# Designing a nanobody against Bacteroidota acylphosphatase

The nanobody covers one face of a helix on an acylphosphatase from Bacteroidota, along with the loop that follows it and a neighboring strand. This surface mixes nonpolar side chains with polar amides and exposed backbone.

Target sequence: MLRHYNITVKGRVQGVAFRFNAQAEASKLDLTGYVKNLADGDVYIEAEGDEEKINKFINWCYVGPRLAQVQEVIAEESETKGFQTFELKR

Starting nanobody: QVQLQESGGGLVQAGGSLRLSCAASGSITDDDVMGWYRQAPGKQREFVAISYLDDDKSAGSVKGRFTISRDNAKNTVYLQMNSLEPEDTAVYYCNVVYNFRRYWGQGTQVTVSA

Folding the sequences together gives this model.
Amino acid sequence: MLRHYNITVKGRVQGVAFRFNAQAEASKLDLTGYVKNLADGDVYIEAEGDEEKINKFINWCYVGPRLAQVQEVIAEESETKGFQTFELKR
Amino acid sequence: QVQLQESGGGLVQAGGSLRLSCAASGSITDDDVMGWYRQAPGKQREFVAISYLDDDKSAGSVKGRFTISRDNAKNTVYLQMNSLEPEDTAVYYCNVVYNFRRYWGQGTQVTVSA
């Protein structure tokens, strides 16, 4: 069943290849959506796909790539938007 | 609902070691994210270490000194703290991410004297 989550990742998460690795992880899990840096230093993600795979993706976000230091992950379910790919946004 | 109980805190001289334990109520597997955070007086809670699947990571400020480990058969995660410094003085909190939610323990005090 297709589900949609809005995900905010807080911590030392910009400038550590978070977006590149998030795109790779989401693609491996067959998720669509996007990842972007926010002006306040957070990383923001919208992810759509199978709920079990979104759960694995959210767990990955708590860890992040090697250089990231994740302080908090906030995940909220929302309505689907029908993303076609998983995009790395600026 | 997961309940977490930390133990192993206390007073130690600089250069010493402590091992923190965190016992969870219920079955914990490698698919569960487990971690340690700390909060020093007057500061915000900060990341210390995290374990997920075969990946373990620690904060830069404790890298090489602190090691996270887990014993899933005992539903327990550990934090081995070596070469302790006064700046490591804080309340240490265990946490687990289970079913989209993060659960926290009550914390255990670690005090490092000069």
């Amino acid at each position: 069943m297709l589900r949609h989550y809005n995900i905010t990742v807080k911590g030392r998460v910009q400038g550590v290849a978070f977006r590149f690795n998030a795109q790779a992880e989401a693609s491996k899990l067959d998720l669509t959506g996007y990842v972007k840096n926010l002006a306040d230093g957070d990383v923001y993600i919208e992810a759509e796909g199978d709920e079990e795979k979104i759960n694995k993706f959210i767990n990955w976000c708590y860890v992040g790539p090697r250089l990231a230091q994740v302080q908090e992950v906030i995940a909220e379910e929302s309505e689907t938007k029908g993303f076609q790919t998983f995009e790395l946004k600026r | 609902q997961v309940q977490l109980q930390e133990s192993g805190g206390g007073l130690v001289q600089a250069g010493g070691s402590l091992r923190l334990s965190c016992a969870a109520s219920g079955s914990i597997t490698d698919d569960d994210v487990m971690g340690w955070y700390r909060q020093a007086p007057g500061k915000q809670r900060e990341f210390v270490a995290i374990s997920y699947l075969d990946d373990d990571k620690s904060a830069g400020s404790v890298k090489g000194r602190f090691t996270i480990s887990r014993d899933n058969a005992k539903n327990t995660v550990y934090l081995q703290m070596n070469s302790l410094e006064p700046e490591d003085t804080a309340v240490y909190y265990c946490n687990v991410v289970y079913n989209f939610r993060r659960y926290w323990g009550q914390g255990t005090q670690v005090t490092v004297s000069a």

All structures and binding outcomes here come from computational prediction, not from measurement. Residues are numbered sequentially along each chain, without an antibody numbering scheme.

At the start, the binder's CDR1 meets target N59, CDR2 reaches from the helix around target V63 into the loop, and CDR3 lies near target I58 and Y62. Framework residues Y37 and F47 face the target strand from Q69 to Q71. Each round edits the parent sequence, meaning the best design so far, and is compared with it.

## Round 1: K57→Q and F100→L

Together, K57→Q and F100→L are predicted to diminish binding. In the parent, K57 of CDR2 hydrogen bonds to the target backbone at V63, P65 and A68, while F100 of CDR3 rests against target Y5, E51, N55 and I58. The variant cannot be placed reliably. Shorter, neutral glutamine may serve the loop less well than lysine, but either edit could be responsible, and neither is kept.

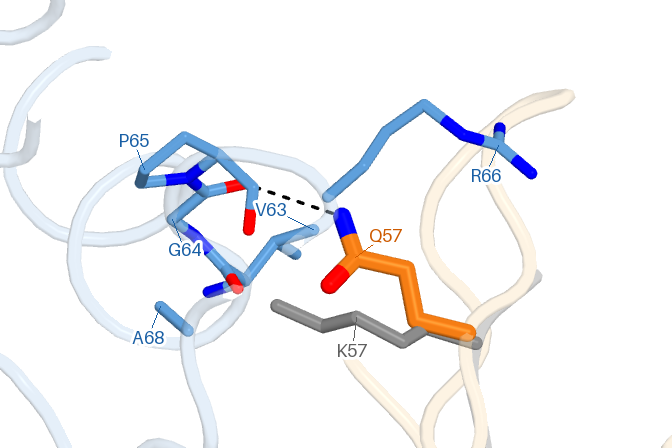
K57→Q beside the target stretch from V63 to A68, with the old side chain gray, the new one orange and target residues blue. Throughout, dashed lines are the polar contacts of just the one model drawn; the text goes by what most predictions agree on, which may be fewer bonds.

## Round 2: F100→H

F100→H is predicted to boost binding. Histidine retains the contacts with target Y5, N55 and I58, gives up E51, and adds a hydrogen bond to N55. Its backbone also bonds to target Y62. A ring with polar nitrogens plausibly suits a patch where an amide sits beside nonpolar groups. H100 enters the parent sequence.

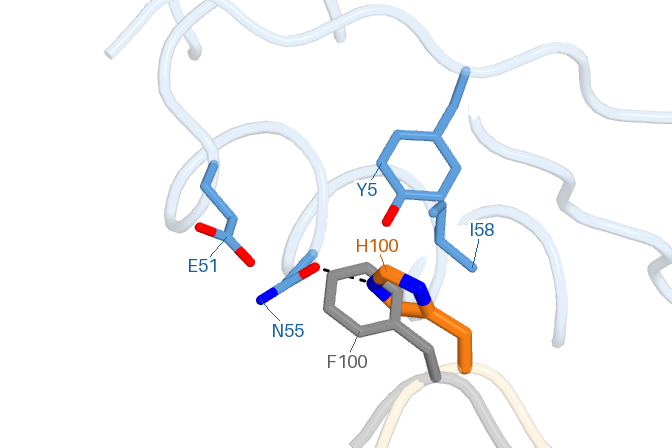
F100→H among target Y5, E51, N55 and I58.

## Round 3: V33→K and Y52→W

The pair V33→K and Y52→W is predicted to diminish binding sharply. V33 in CDR1 lies against target N59 and V63, and Y52 in CDR2 covers those residues and W60. No dependable complex emerges for the variant. A long charged chain and a larger ring may crowd this stretch of helix, though their effects cannot be separated. The parent stands.

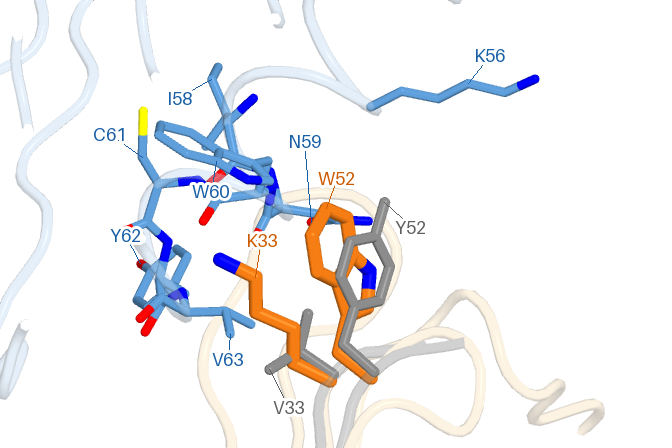
Y52→W and V33→K near target N59, W60 and V63, with the variant overlaid on the parent's pose.

## Round 4: Y52→L and H100→M

Predicted binding falls steeply with Y52→L and H100→M. The edits remove the ring facing target N59, W60 and V63 and the side chain that hydrogen bonds to target N55. With the variant's placement uncertain, its new contacts are unknown and neither edit can be blamed alone. The variant is dropped.

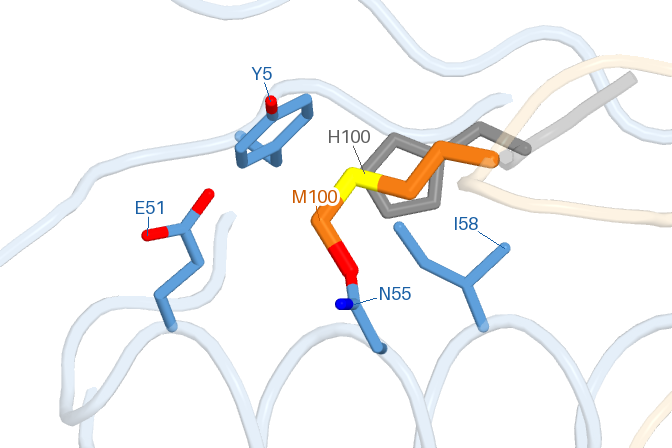
H100→M beside target Y5, E51, N55 and I58.

## Round 5: I50→A and A59→T

I50→A with A59→T, both in CDR2, is predicted to diminish binding greatly. Binder I50 leans on target V63, whereas binder A59 has no consistent partner. Trimming isoleucine to a methyl group could leave a gap beside the valine, although there is no trustworthy pose to confirm this and threonine may contribute. The parent is unchanged.

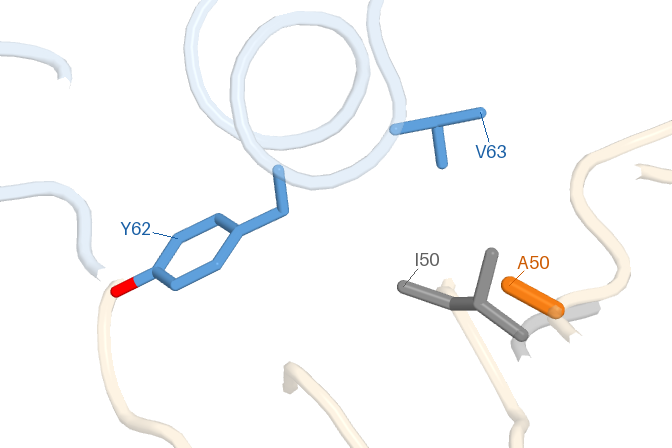
I50→A facing target Y62 and V63.

## Round 6: V33→P and Y52→L

Combining V33→P and Y52→L is predicted to diminish binding by a wide margin. Both original residues touch target N59 and V63, and Y52 also reaches W60. The variant settles into no reliable arrangement and is discarded. It shares Y52→L with round 4, which casts suspicion on losing the tyrosine but leaves the effect of proline open.

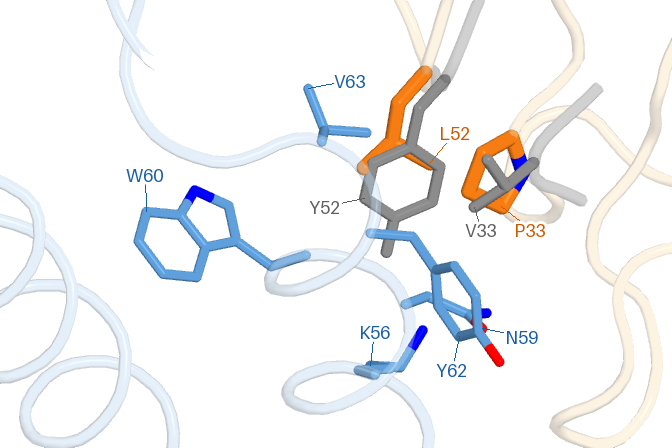
Y52→L and V33→P near target N59, W60, Y62 and V63.

## Round 7: S58→D and R101→E

S58→D and R101→E are jointly predicted to diminish binding. S58 in CDR2 has no lasting target contact, and R101 in CDR3 only grazes target Y62. Neither replacement finds a steady partner, so the contacts explain little. The shift toward negative charge might alter the binder's loops or its electrostatics. Neither edit is retained.

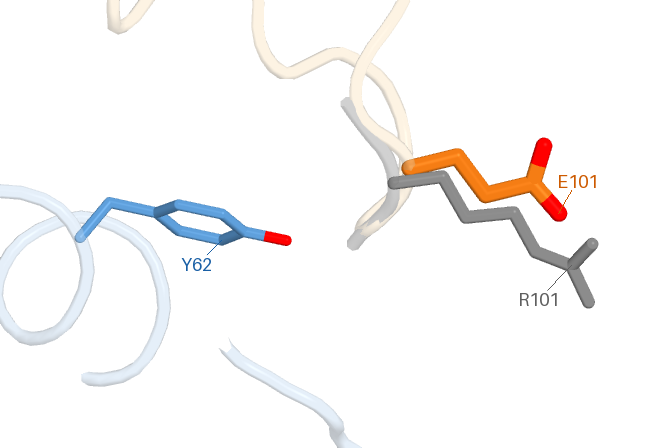
R101→E beside target Y62.

## Round 8: H100→M and R102→P

Together, H100→M and R102→P are predicted to boost binding. Methionine lies against target Y5, E51, N55 and I58, without the hydrogen bonds H100 makes. Proline merely brushes target Y62, where arginine rests on that ring and bonds to the backbone of target Q71.

Nearby contacts rearrange. Binder Y37 trades its hydrogen bond to the target V70 backbone for contact with Q71, binder F47 gains a backbone hydrogen bond to Q71, and binder I50 meets target Y62. A better overall fit may outweigh the lost bonds, though the credit belongs to the pair. Both edits join the parent sequence.

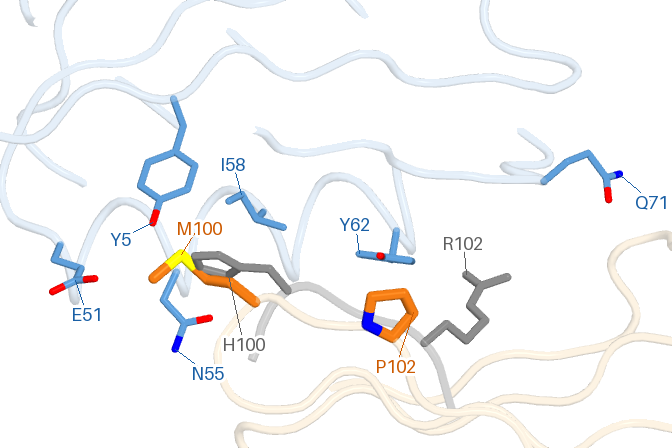
H100→M and R102→P with target Y5, E51, N55, I58, Y62 and Q71.

## Round 9: Y52→K and D55→S

A large drop in predicted binding follows Y52→K and D55→S. Binder D55 only skims target V63, while Y52 spans target N59, W60 and V63. The variant has no convincing pose. Putting a flexible, charged chain against that partly nonpolar surface seems the likelier cause, and the parent stays.

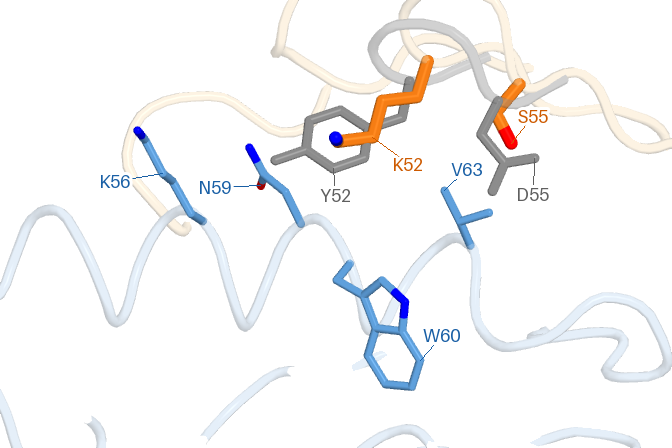
Y52→K and D55→S near target K56, N59, W60 and V63.

## Round 10: I50→M and Y52→N

I50→M plus Y52→N is predicted to diminish binding severely. In the parent, I50 touches target Y62 and V63, and Y52 shares V63 with it. The edited nanobody cannot be positioned with confidence. Small, polar asparagine probably covers less of the helix, and methionine may fit differently from branched isoleucine. Both are set aside.

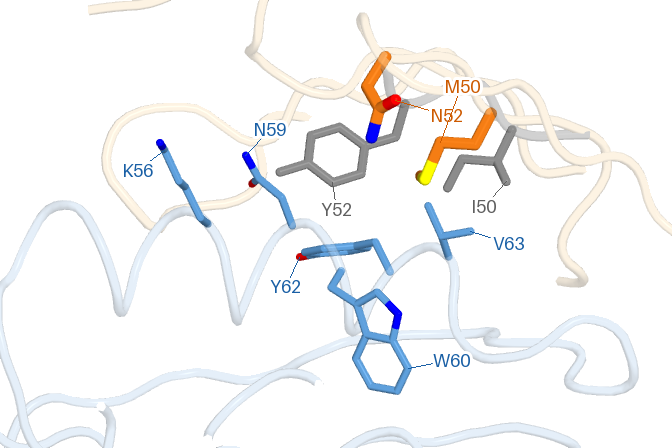
Y52→N and I50→M beside target N59, W60, Y62 and V63.

## Round 11: V33→I and Y52→E

With V33→I and Y52→E, predicted binding is much weaker. Binder V33 now contacts target N59 and Y62, and Y52 still covers N59, W60 and V63. The new contacts are unresolved. Isoleucine adds only modest bulk, whereas glutamate brings a charge that is costly to shield from water, making it the stronger suspect. The parent remains.

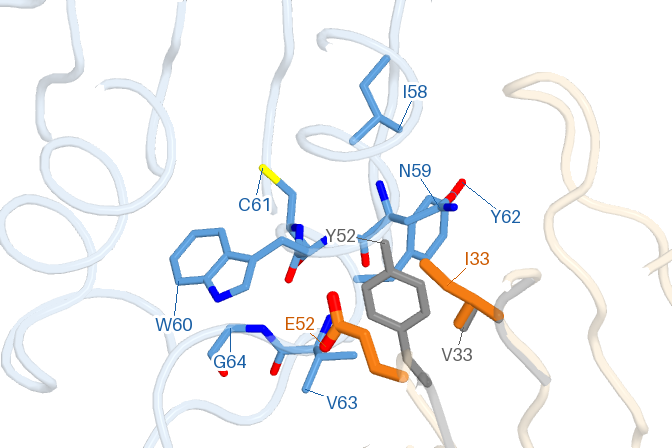
Y52→E and V33→I along the target from I58 to G64, with the variant superimposed on the parent's pose.

## Round 12: D55→T and K57→A

The edits D55→T and K57→A are predicted to diminish binding. Threonine keeps aspartate's glancing contact with target V63. Alanine, however, loses lysine's hydrogen bonds to the target backbone at V63, P65 and A68, as well as its contact with V63 and R66. This suggests that the loop's carbonyl oxygens favor a long side chain tipped with a positive donor. The edits are not carried forward.

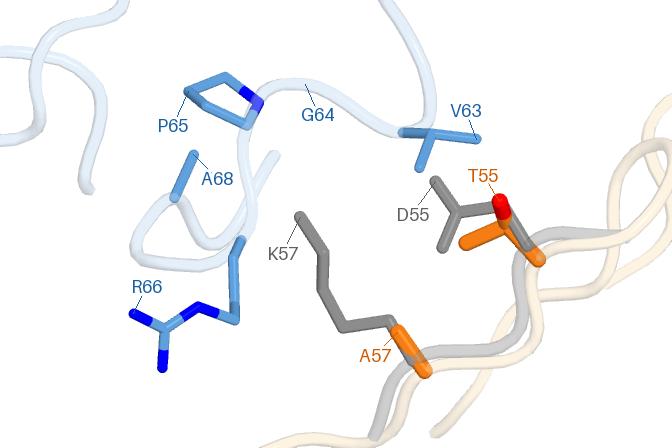
K57→A and D55→T next to target V63, P65, R66 and A68.

## Round 13: Y52→L and V97→N

Y52→L with V97→N leaves predicted binding about level. Leucine touches target N59 and V63 but misses W60. In CDR3, asparagine preserves valine's contact with target Y62 and adds a hydrogen bond to N59, which may offset the missing ring. Elsewhere, binder M100 shifts from target I58 to I54, and binder Y37 loses target Q71. Without a gain, the parent sequence stays as it is.

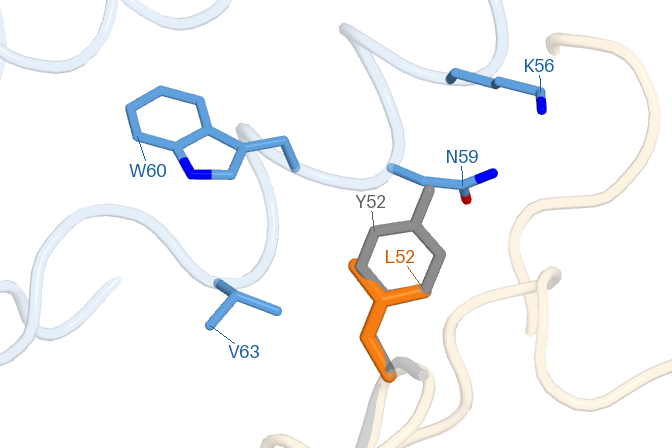
Y52→L near target K56, N59, W60 and V63.

## Round 14: D31→L and P102→M

D31→L and P102→M are predicted to diminish binding heavily. D31 in CDR1 hydrogen bonds to target N59 through its backbone, and binder P102 has only a faint contact with target Y62. These contacts do not explain so large a loss, and the variant yields no reliable pose. A change in loop shape is one possibility. Both edits are dropped.

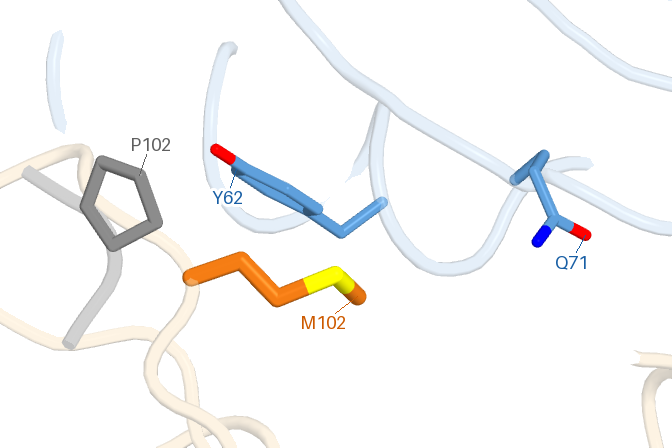
P102→M beside target Y62 and Q71.

## Round 15: Y52→L

On its own, Y52→L is predicted to diminish binding sharply. Leucine again contacts target N59 and V63 while losing W60, suggesting that it cannot match the reach of the flat tyrosine ring. Since this variant differs from that of round 13 only at position 97, V97→N evidently compensates there, perhaps through its bond to target N59. The parent keeps Y52.

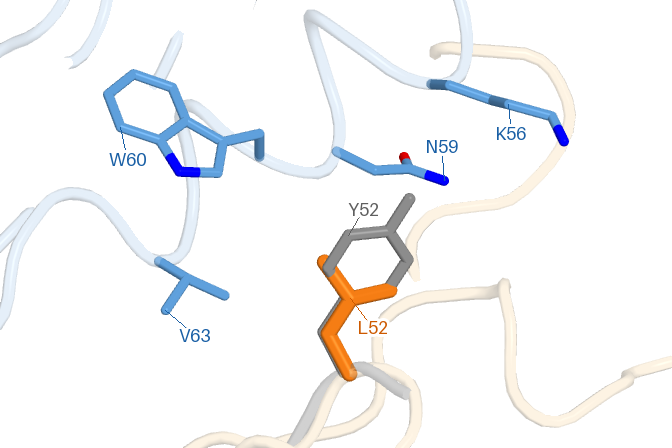
Y52→L facing target K56, N59, W60 and V63.

## Round 16: D31→E and V33→P

The CDR1 pair D31→E and V33→P is predicted to boost binding. E31 maintains the backbone hydrogen bond to target N59, and P33 stays against N59 while giving up Y62. Binder M100 also gains target I54. These small changes offer no clear explanation, though proline may steady the loop. Its acceptance here fits the idea that Y52→L drives the loss in round 6, albeit in a different parent. Both edits are carried forward.

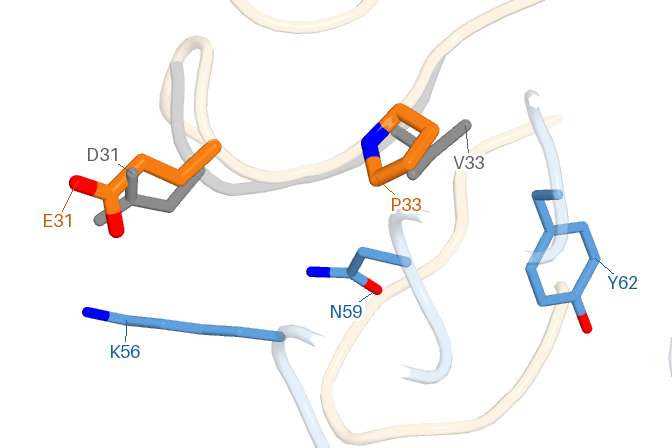
V33→P and D31→E near target K56, N59 and Y62.

## Round 17: D55→V and D56→L

D55→V and D56→L in CDR2 are predicted to boost binding. Neither aspartate has a stable target contact in the parent. Afterward, V55 lightly touches target V63 and L56 still has no partner. Direct contact hardly accounts for the gain, which might reflect loop shape or the removal of negative charge. Both edits are kept.

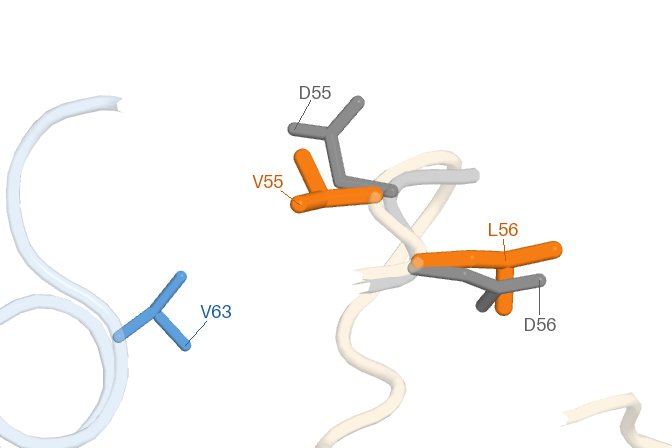
D55→V and D56→L beside target V63.

## The resulting design

The best design comes from round 17. It carries D31→E, V33→P, D55→V, D56→L, F100→M and R102→P, has a confidently modelled interface, and is predicted to bind far better than the starting nanobody.

Final sequence: QVQLQESGGGLVQAGGSLRLSCAASGSITDEDPMGWYRQAPGKQREFVAISYLDVLKSAGSVKGRFTISRDNAKNTVYLQMNSLEPEDTAVYYCNVVYNMRPYWGQGTQVTVSA

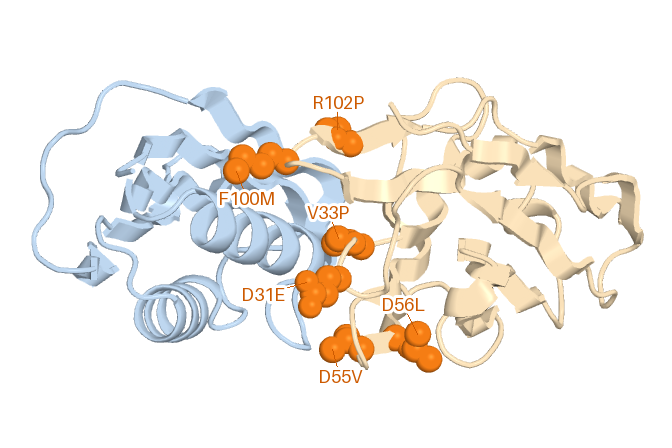
The whole final complex, with the target pale blue, the binder pale orange and side chains that differ from the start as orange spheres.

## What this target wants from a binder

The predictions favor aromatic and nonpolar cover over the end of the target helix. Binder Y52 lies over target N59 and V63, I50 meets Y62 and V63, and V97 meets Y62. Tyrosine is the preferred residue at position 52: every variant replacing it fares far worse, except when leucine is accompanied by V97→N.

Around that center, they favor lysine at binder position 57 to hydrogen bond with the target loop's backbone. Position 100 faces target Y5, E51, N55 and I58, where histidine improves on phenylalanine, and flexible methionine paired with P102 does better still. In CDR1, the favored pair E31 and P33 holds target N59, while framework Y37, F47 and G60 engage target Q69 and Q71.

The predictions argue against shortening binder K57 or I50, against the acidic pair S58→D and R101→E, and against D31→L with P102→M, although all of this evidence comes from paired edits. At the rim, they favor nonpolar side chains over aspartates at binder positions 55 and 56.